User: The target is an Immunity protein 30 domain-containing protein from Bacillaceae: MTRKLTKAQREFLANYSDFLVEVEASLQYVSECYIKDDHDIGDRLMKSVMAGLEPYNEENLTLQSIFHEDETALRQLKTFIEAARWAIEVESSFPSEEQRMRFLHETLMPRLKNWKGSVDRYAIELA

The starting nanobody, numbered sequentially along its chain, is: QLQLVESGGGLVQPGGSLRLSCEASGSISNIRLMAWYRQAPGKQRELVAWIFSSDVTVYADSVKGRFTISRDNAKNTVYLQMNSLRPEDTAIYYCAAFLLGPDSIYRHWGKGTPVTVSS

Predicted structure:
Amino acid sequence: MTRKLTKAQREFLANYSDFLVEVEASLQYVSECYIKDDHDIGDRLMKSVMAGLEPYNEENLTLQSIFHEDETALRQLKTFIEAARWAIEVESSFPSEEQRMRFLHETLMPRLKNWKGSVDRYAIELA
Amino acid sequence: QLQLVESGGGLVQPGGSLRLSCEASGSISNIRLMAWYRQAPGKQRELVAWIFSSDVTVYADSVKGRFTISRDNAKNTVYLQMNSLRPEDTAIYYCAAFLLGPDSIYRHWGKGTPVTVSS
């Protein structure tokens, strides 16, 4: 990371970071749904949130323009989006409640946290 | 040009109800979710509720069970039904829309509608 971001890149990162805060809150709500056996609500929320994020993948031109020289951040993005794609297909990917809960807490949420860490580092350091 | 126009705010007693409306007009095709935020004096703006294009809803813990977000697609309008209002719900309430394009993300804000809950 050796250059300053453009105004457009900084605005995108700020908006994207704000959206990721809401995504984290939504996944906590999904977890509560699964605990209460409201699986239909939890699945629909997870699918809707992840479908909104999936286009911001490792081939997204704006994210590439920001992170192109940061192999670790791009790997975090790629592994997060792989999990997001599984979440979009949650019923077929994780047929049981136990599989859904394990995936949510052991894979999806940690990968989001890791990727958001890189987004926030860039938003703060290059703001 | 996207426009968001809030209405329905006002003064209400504790335990009362209000219904906020947010009408979206203009360039609405990229809206993936709409939300209500609020900002009390001296505090940061916080999420109240949001509704996805799929009609899935999310609520802040402080309003769960009292507030309901809903949408009328024919009118491009999102509502916030606020019941059992408390003095701590006093704030300016803002409608927001997230426009999620392939290479862009943008949050558009309305002008806000004040809500005061006091005896």
């Amino acid at each position: 990371m050796t250059r300053k971001l453009t105004k457009a890149q900084r605005e995108f990162l700020a908006n994207y970071s704000d959206f990721l805060v809401e995504v984290e809150a939504s996944l906590q709500y999904v977890s509560e749904c699964y605990i209460k056996d409201d699986h239909d609500i939890g699945d629909r929320l997870m699918k809707s949130v992840m479908a909104g994020l999936e286009p911001y993948n490792e081939e997204n031109l704006t994210l590439q323009s920001i992170f192109h020289e940061d192999e670790t951040a791009l790997r975090q993005l790629k592994t997060f989006i792989e999990a997001a794609r599984w979440a979009i297909e949650v019923e077929s990917s994780f047929p049981s409640e136990e599989q859904r809960m394990r995936f949510l807490h052991e894979t999806l949420m940690p990968r989001l946290k890791n990727w958001k860490g890189s987004v926030d580092r860039y938003a703060i350091e290059l703001a | 040009q996207l426009q968001l126009v809030e209405s329905g705010g006002g003064l209400v007693q504790p335990g009362g109800s209000l219904r906020l409306s947010c009408e979206a007009s203009g360039s609405i095709s990229n809206i993936r979710l709409m939300a209500w935020y609020r900002q009390a004096p001296g505090k940061q703006r916080e999420l109240v509720a949001w509704i996805f294009s799929s009609d899935v809803t999310v609520y802040a813990d402080s309003v769960k069970g009292r507030f309901t977000i809903s949408r009328d697609n024919a009118k491009n309008t999102v509502y916030l039904q606020m019941n059992s209002l408390r003095p701590e719900d006093t704030a300016i309430y803002y409608c927001a829309a997230f426009l999620l394009g392939p290479d862009s993300i943008y949050r558009h804000w309305g002008k806000g509608t004040p809500v005061t809950v006091s005896s």

Reply: Every structure and outcome here is computed, with a predicted interface score rather than an experiment deciding each comparison.

User: What do L100W and S104I do in the binder's CDR3?

Reply: They are expected to reduce affinity, so the starting design remains the baseline. Leu100 rests against the target's Phe19, Gly52 and Tyr56, and Ser104 makes a backbone hydrogen bond to Tyr56. The variant has no reliable pose, so crowding by the larger side chains is only a possibility.

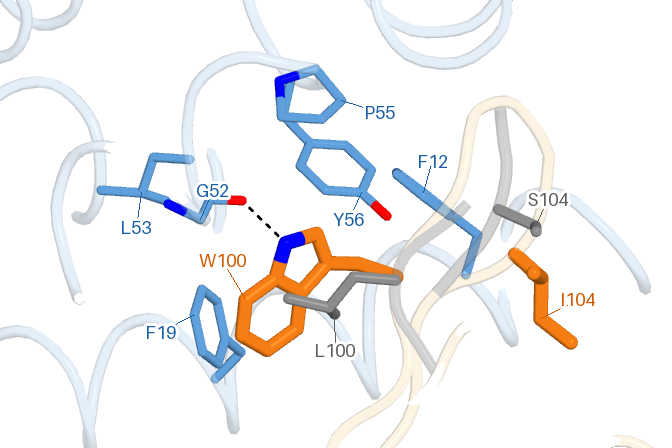
L100W and S104I near target Phe12, Phe19 and Tyr56, with old side chains gray, new ones orange and target residues blue. Throughout, dashed lines are the polar contacts of just the one model drawn; the text follows the consensus of the predictions, so the two can differ.

User: What about S53N, S54T and F98L?

Reply: This variant is superior by the score and becomes the baseline. Position 53 still lacks a steady contact, Thr54 keeps the hydrogen bond to target Ser48, and Leu98 preserves hydrophobic packing with target Phe19. Binder Arg107 trades packing on target Asp18 for a salt bridge with Glu22. Binder Arg32 gains a bond to Ser48's backbone, while Asp103 loses one to target Thr62. No single substitution can be credited.

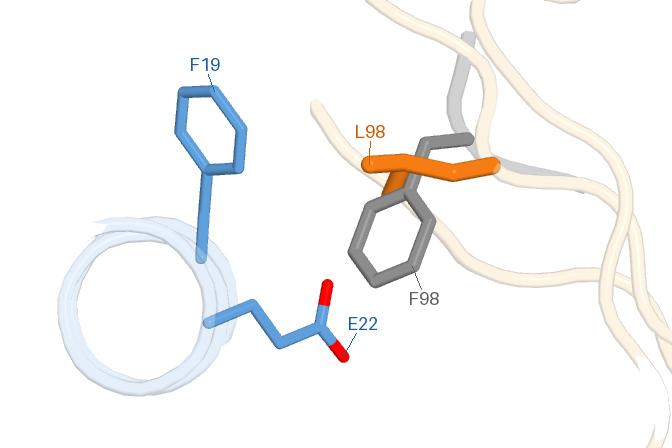
F98L beside target Phe19 and Glu22.

User: And S104N with I105V?

Reply: The pair is expected to enhance affinity and is carried forward. Ser104 only grazes the target in the baseline, whereas Asn104 hydrogen-bonds to target Asn15 and, through backbone, Tyr56. That may outweigh the smaller Val105 giving up target Phe12 and a backbone bond to Asn15.

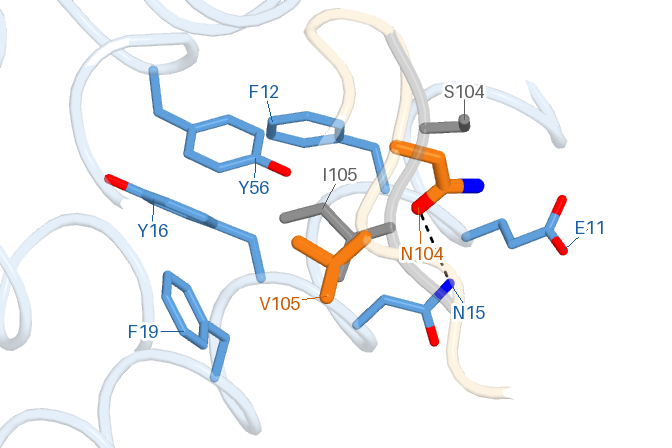
I105V and S104N with target Asn15, Tyr16, Phe19 and Tyr56.

User: How do T54D, D103E and V105I fare?

Reply: They are far inferior by the score and are dropped. Asp54 exchanges the bond to target Ser48 for a backbone bond to Arg44, and Glu103 stays peripheral. Ile105 regains its bond to target Asn15, but binder Asn104 loses its bond to Tyr56. The lost bonds may matter more than their replacements.

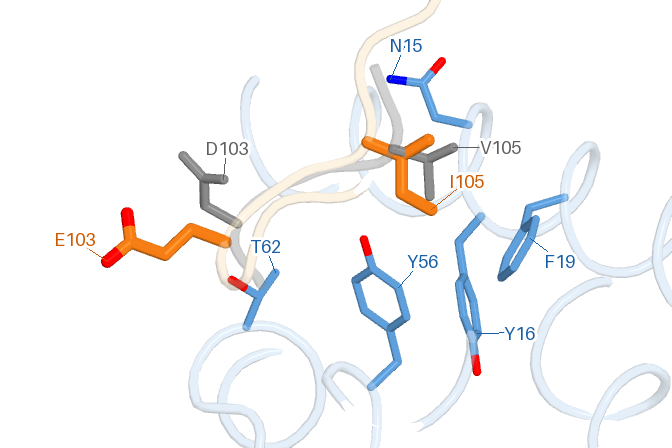
V105I and D103E with target Asn15, Tyr56 and Thr62.

User: What if V105I comes with F52L?

Reply: Predicted affinity falls sharply, so the baseline stands. Phe52 lies against target Leu45, Ser48 and Val49, but Leu52 meets Glu22 in a shifted pose. Although Ile105 reaches target Phe12 again, binder Thr54 loses its bond to Ser48. The aromatic ring may help hold CDR2 in place.

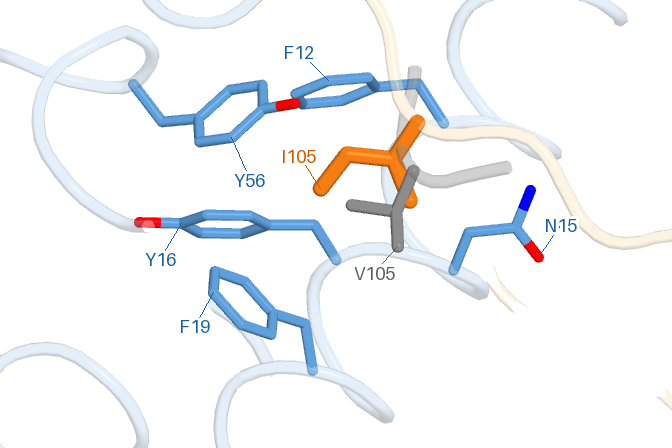
V105I among target Phe12, Asn15, Tyr16, Phe19 and Tyr56.

User: What happens with V58T, Y59F and G101L?

Reply: This set is expected to reduce affinity greatly and is not kept. Val58 contacts target Tyr29 and Leu45, while Thr58 merely brushes Ala25, suggesting that a hydroxyl suits this hydrophobic patch poorly. Phe59 loses a faint contact with Tyr29, and Leu101 retains the backbone bond to target Tyr56.

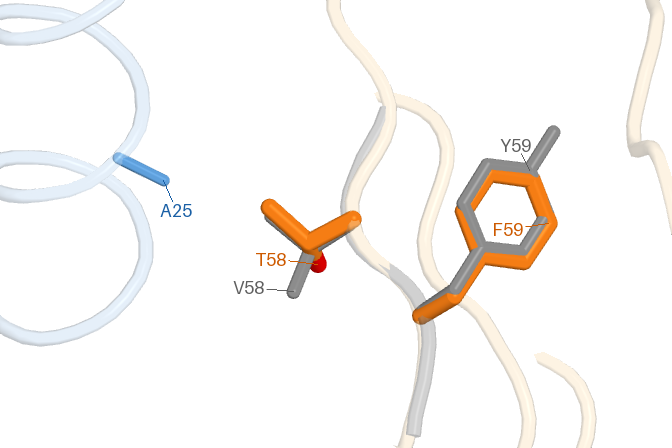
V58T and Y59F near target Ala25, with the old binder laid onto the new pose.

User: And V58F with N104S?

Reply: The result is superior by the score, making it the baseline. Phe58 keeps target Tyr29 and Leu45 and adds Ala25 and Ser26, plausibly because its ring covers more helix surface. Binder Tyr37 and Leu47 also settle against target Glu22. Ser104 gives up the bond to target Asn15 but retains the one to Tyr56.

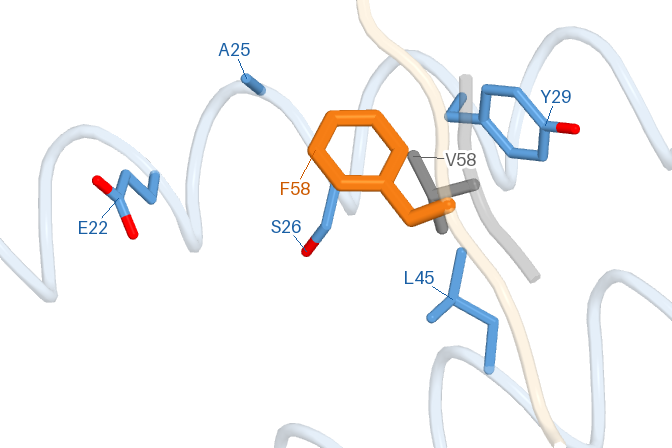
V58F with target Ala25, Ser26, Tyr29 and Leu45.

User: What do Y59F and S104T do?

Reply: They are expected to reduce affinity substantially, and neither is retained. Position 59 still skims target Tyr29, and Thr104 keeps the backbone bond to target Tyr56. The contacts do not explain this result.

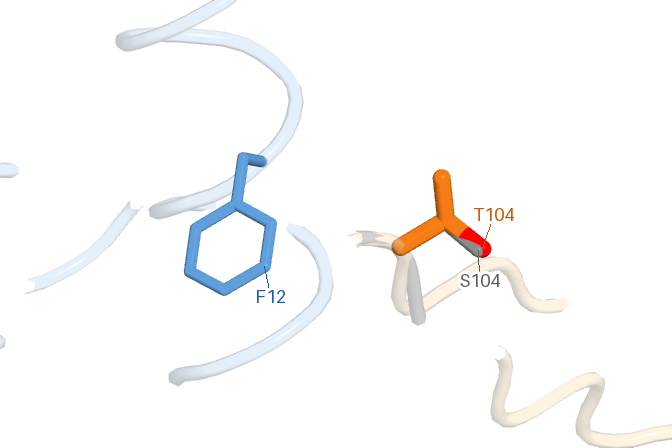
S104T beside target Phe12.

User: How about W50H and V56E?

Reply: By the score they are far inferior, leaving the baseline unchanged. Trp50 spans target Phe19, Glu22 and Ser26 and hydrogen-bonds to Glu22, while Val56 touches target Arg44 and Leu45. No dependable pose emerges, perhaps because both substitutions sacrifice hydrophobic packing.

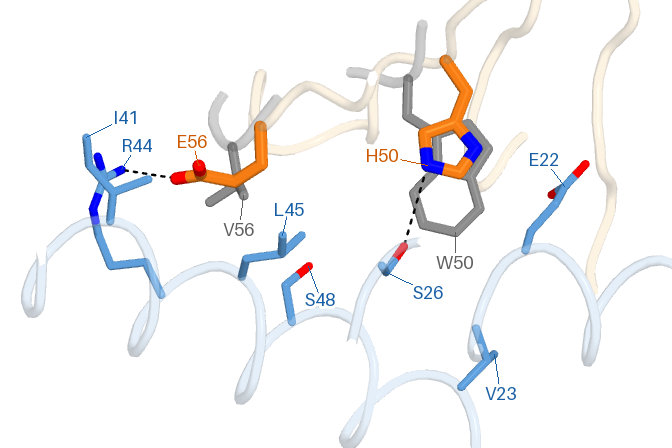
W50H and V56E with target Glu22, Ser26, Arg44 and Leu45.

User: And D103E with S104R?

Reply: A large reduction in affinity is expected, so both are discarded. Asp103 hardly meets the target, and Ser104 makes a backbone bond to target Tyr56. Arginine may be too bulky for this loop, but the variant's placement is uncertain.

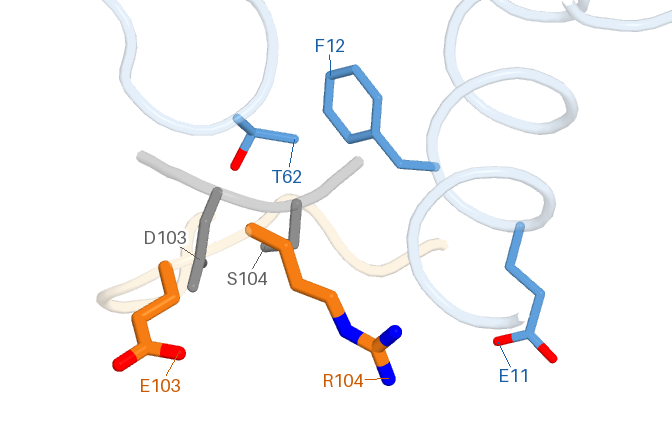
S104R and D103E near target Glu11, Phe12 and Thr62, laid onto the baseline pose.

User: What comes of W50S, L100V and R107K?

Reply: The variant is much inferior by the score and is set aside. Trp50 and Leu100 both contact target Phe19, and Arg107 pairs with target Glu22. Shrinking the hydrophobic residues probably removes packing, though there is no trustworthy pose to show it.

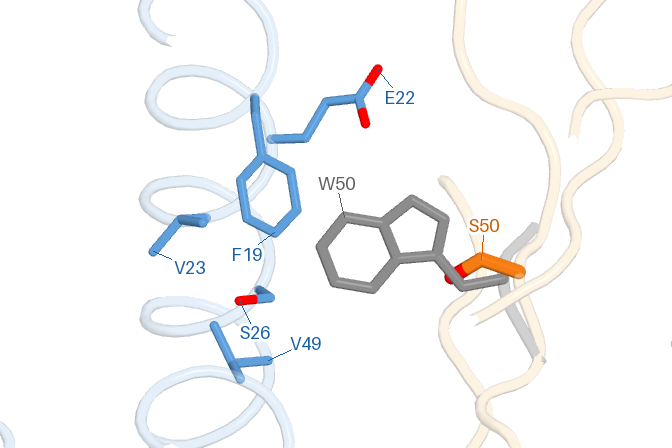
W50S near target Phe19, Glu22 and Ser26, laid onto the baseline pose.

User: What about R32M, F58T and P102Q?

Reply: These are expected to reduce affinity strongly, and the baseline holds. Arg32 is marginal, but Phe58 covers the target's Tyr29 patch and Pro102 makes a backbone bond to target Asn60. The new contacts cannot be placed confidently; losing the aromatic ring or proline's rigidity could contribute.

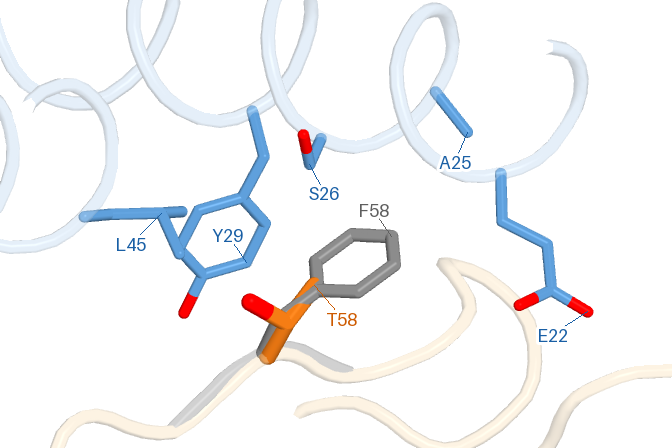
F58T near target Ala25, Tyr29 and Leu45, laid onto the baseline pose.

User: And R32F with Y106R?

Reply: Together they are expected to enhance affinity, and both join the baseline. Where Arg32 only brushes target Ser48, Ala51 and Gly52, Phe32 sits against Gly52, whose lack of a side chain may leave room for a flat ring. Position 106 has no steady contact before or after, though an indirect effect is possible. Binder Phe52 loses target Val49.

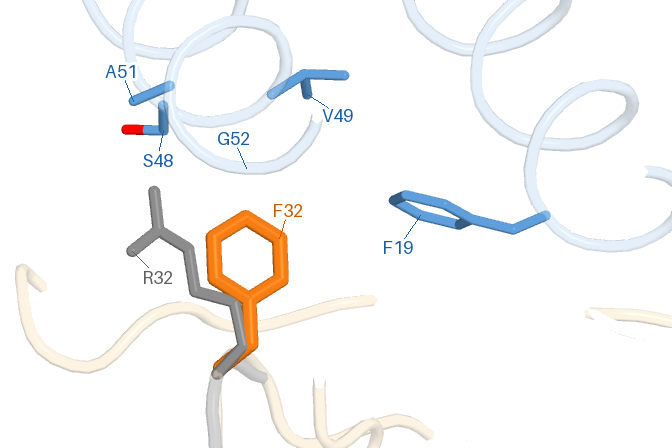
R32F with target Ser48, Ala51 and Gly52.

User: How do F58L and S104A compare?

Reply: They are inferior by the score and are not adopted. Leu58 keeps target Ser26, Tyr29 and Leu45 but loses Ala25, and binder Tyr37 and Leu47 stop packing against target Glu22. Ala104 preserves the backbone bond to target Tyr56. Leucine seems to fill its patch less completely.

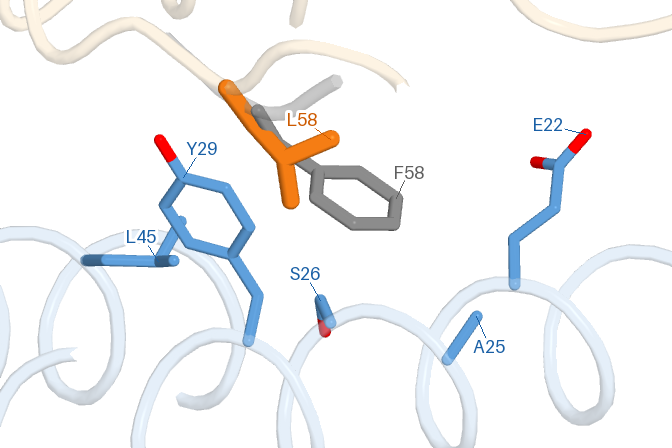
F58L with target Ala25, Ser26, Tyr29 and Leu45.

User: What do W50I and V105H give?

Reply: Expected affinity is greatly reduced, so the baseline stays. The binder adopts a different pose, with Ile50 only grazing target Glu22 and Ala25, lacking tryptophan's broad surface and hydrogen bond. Position 105 leaves target Asn15, Tyr16 and Tyr56 for Phe19 and Gly52.

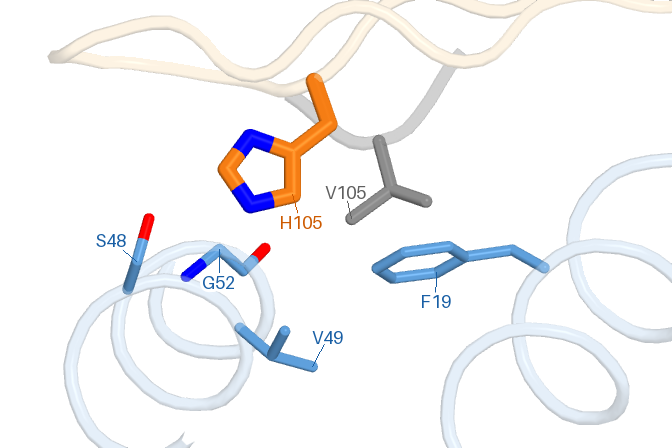
V105H near target Phe19 and Gly52, with the old binder laid onto the new pose.

User: And F32G with S104E?

Reply: This pair is far inferior by the score and is left out. Gly32 loses the ring's contact with target Gly52, and binder Leu100 lets go of it too. Glu104 keeps the backbone bond to target Tyr56. Uncovering Gly52 may be responsible, as may the added charge.

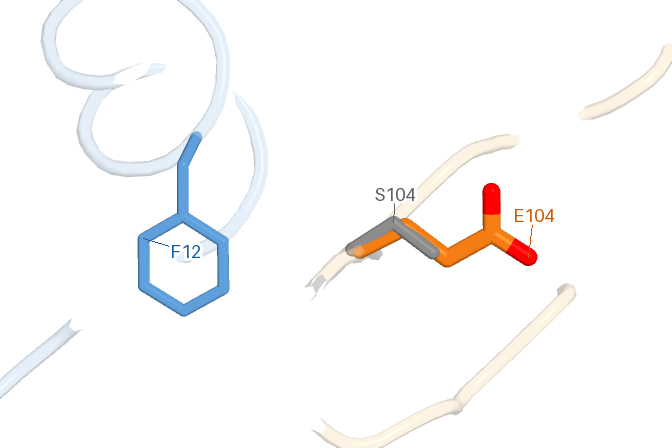
S104E beside target Phe12.

User: What about T57W, Y59V and V105Y?

Reply: They are expected to reduce affinity markedly and are dropped. Thr57 and Tyr59 lightly touch target Tyr29, while Val105 nestles among target Asn15, Tyr16 and Tyr56. Tyrosine might overfill that site, but the variant yields no reliable arrangement.

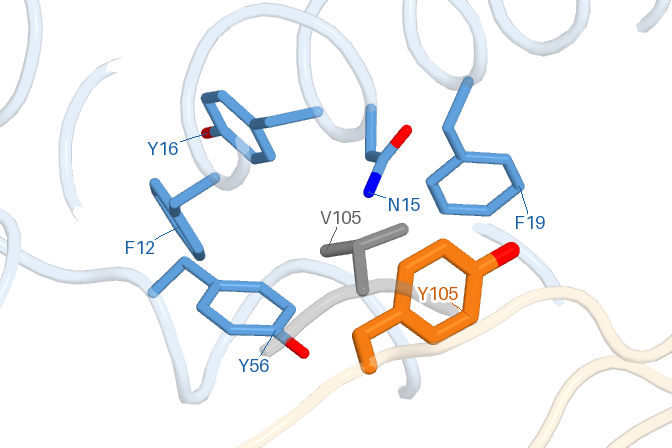
V105Y near target Asn15, Tyr16 and Tyr56, laid onto the baseline pose.

User: And T54E, Y59R and L100T?

Reply: The score rates this variant far inferior, so nothing carries forward. Thr54 makes a backbone bond to target Arg44, Tyr59 is peripheral, and Leu100 meets target Phe19, Gly52 and Tyr56. Polar threonine may suit those aromatic neighbors poorly, although the new pose is unresolved.

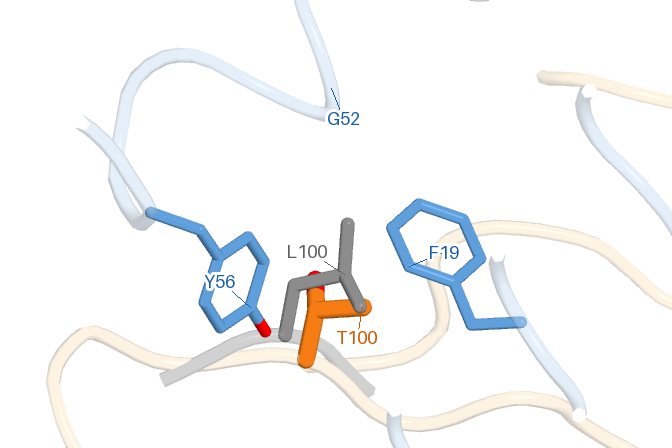
L100T with target Phe19, Gly52 and Tyr56.

User: Which design is best overall?

Reply: The baseline carrying R32F, S53N, S54T, V58F, F98L, I105V and Y106R is far superior to the start by the score, with a confidently predicted interface: QLQLVESGGGLVQPGGSLRLSCEASGSISNIFLMAWYRQAPGKQRELVAWIFNTDVTFYADSVKGRFTISRDNAKNTVYLQMNSLRPEDTAIYYCAALLLGPDSVRRHWGKGTPVTVSS

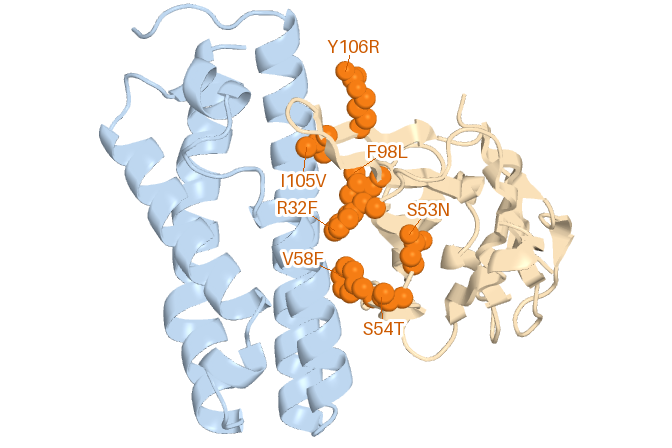
The final complex, target pale blue and binder pale orange, with side chains that differ from the start as orange spheres.

User: What does this target want from a binder?

Reply: The predictions favor hydrophobic coverage of its helices, though each preference is inferred from combined substitutions. Aromatic binder residues suit the broad patches: Trp50 on target Phe19, Glu22, Ser26 and Val49, Phe52 on Leu45 and Ser48, Phe58 around Tyr29, and Phe32 over Gly52. CDR3 favors aliphatic side chains, with Leu98 and Leu100 at target Phe19 and Val105 between target Tyr16 and Tyr56.

Polar contacts complete the interface. Binder Tyr37 and Trp50 hydrogen-bond to target Glu22 and Arg107 pairs with its charge, while CDR3 makes backbone bonds to target Asn15, Tyr56 and Asn60. Serine or asparagine appears suitable at binder position 104.

The predictions disfavor variants that shrink those binder aromatics, replace Leu100, enlarge Val105, or put acidic residues at 54, 56 or 104.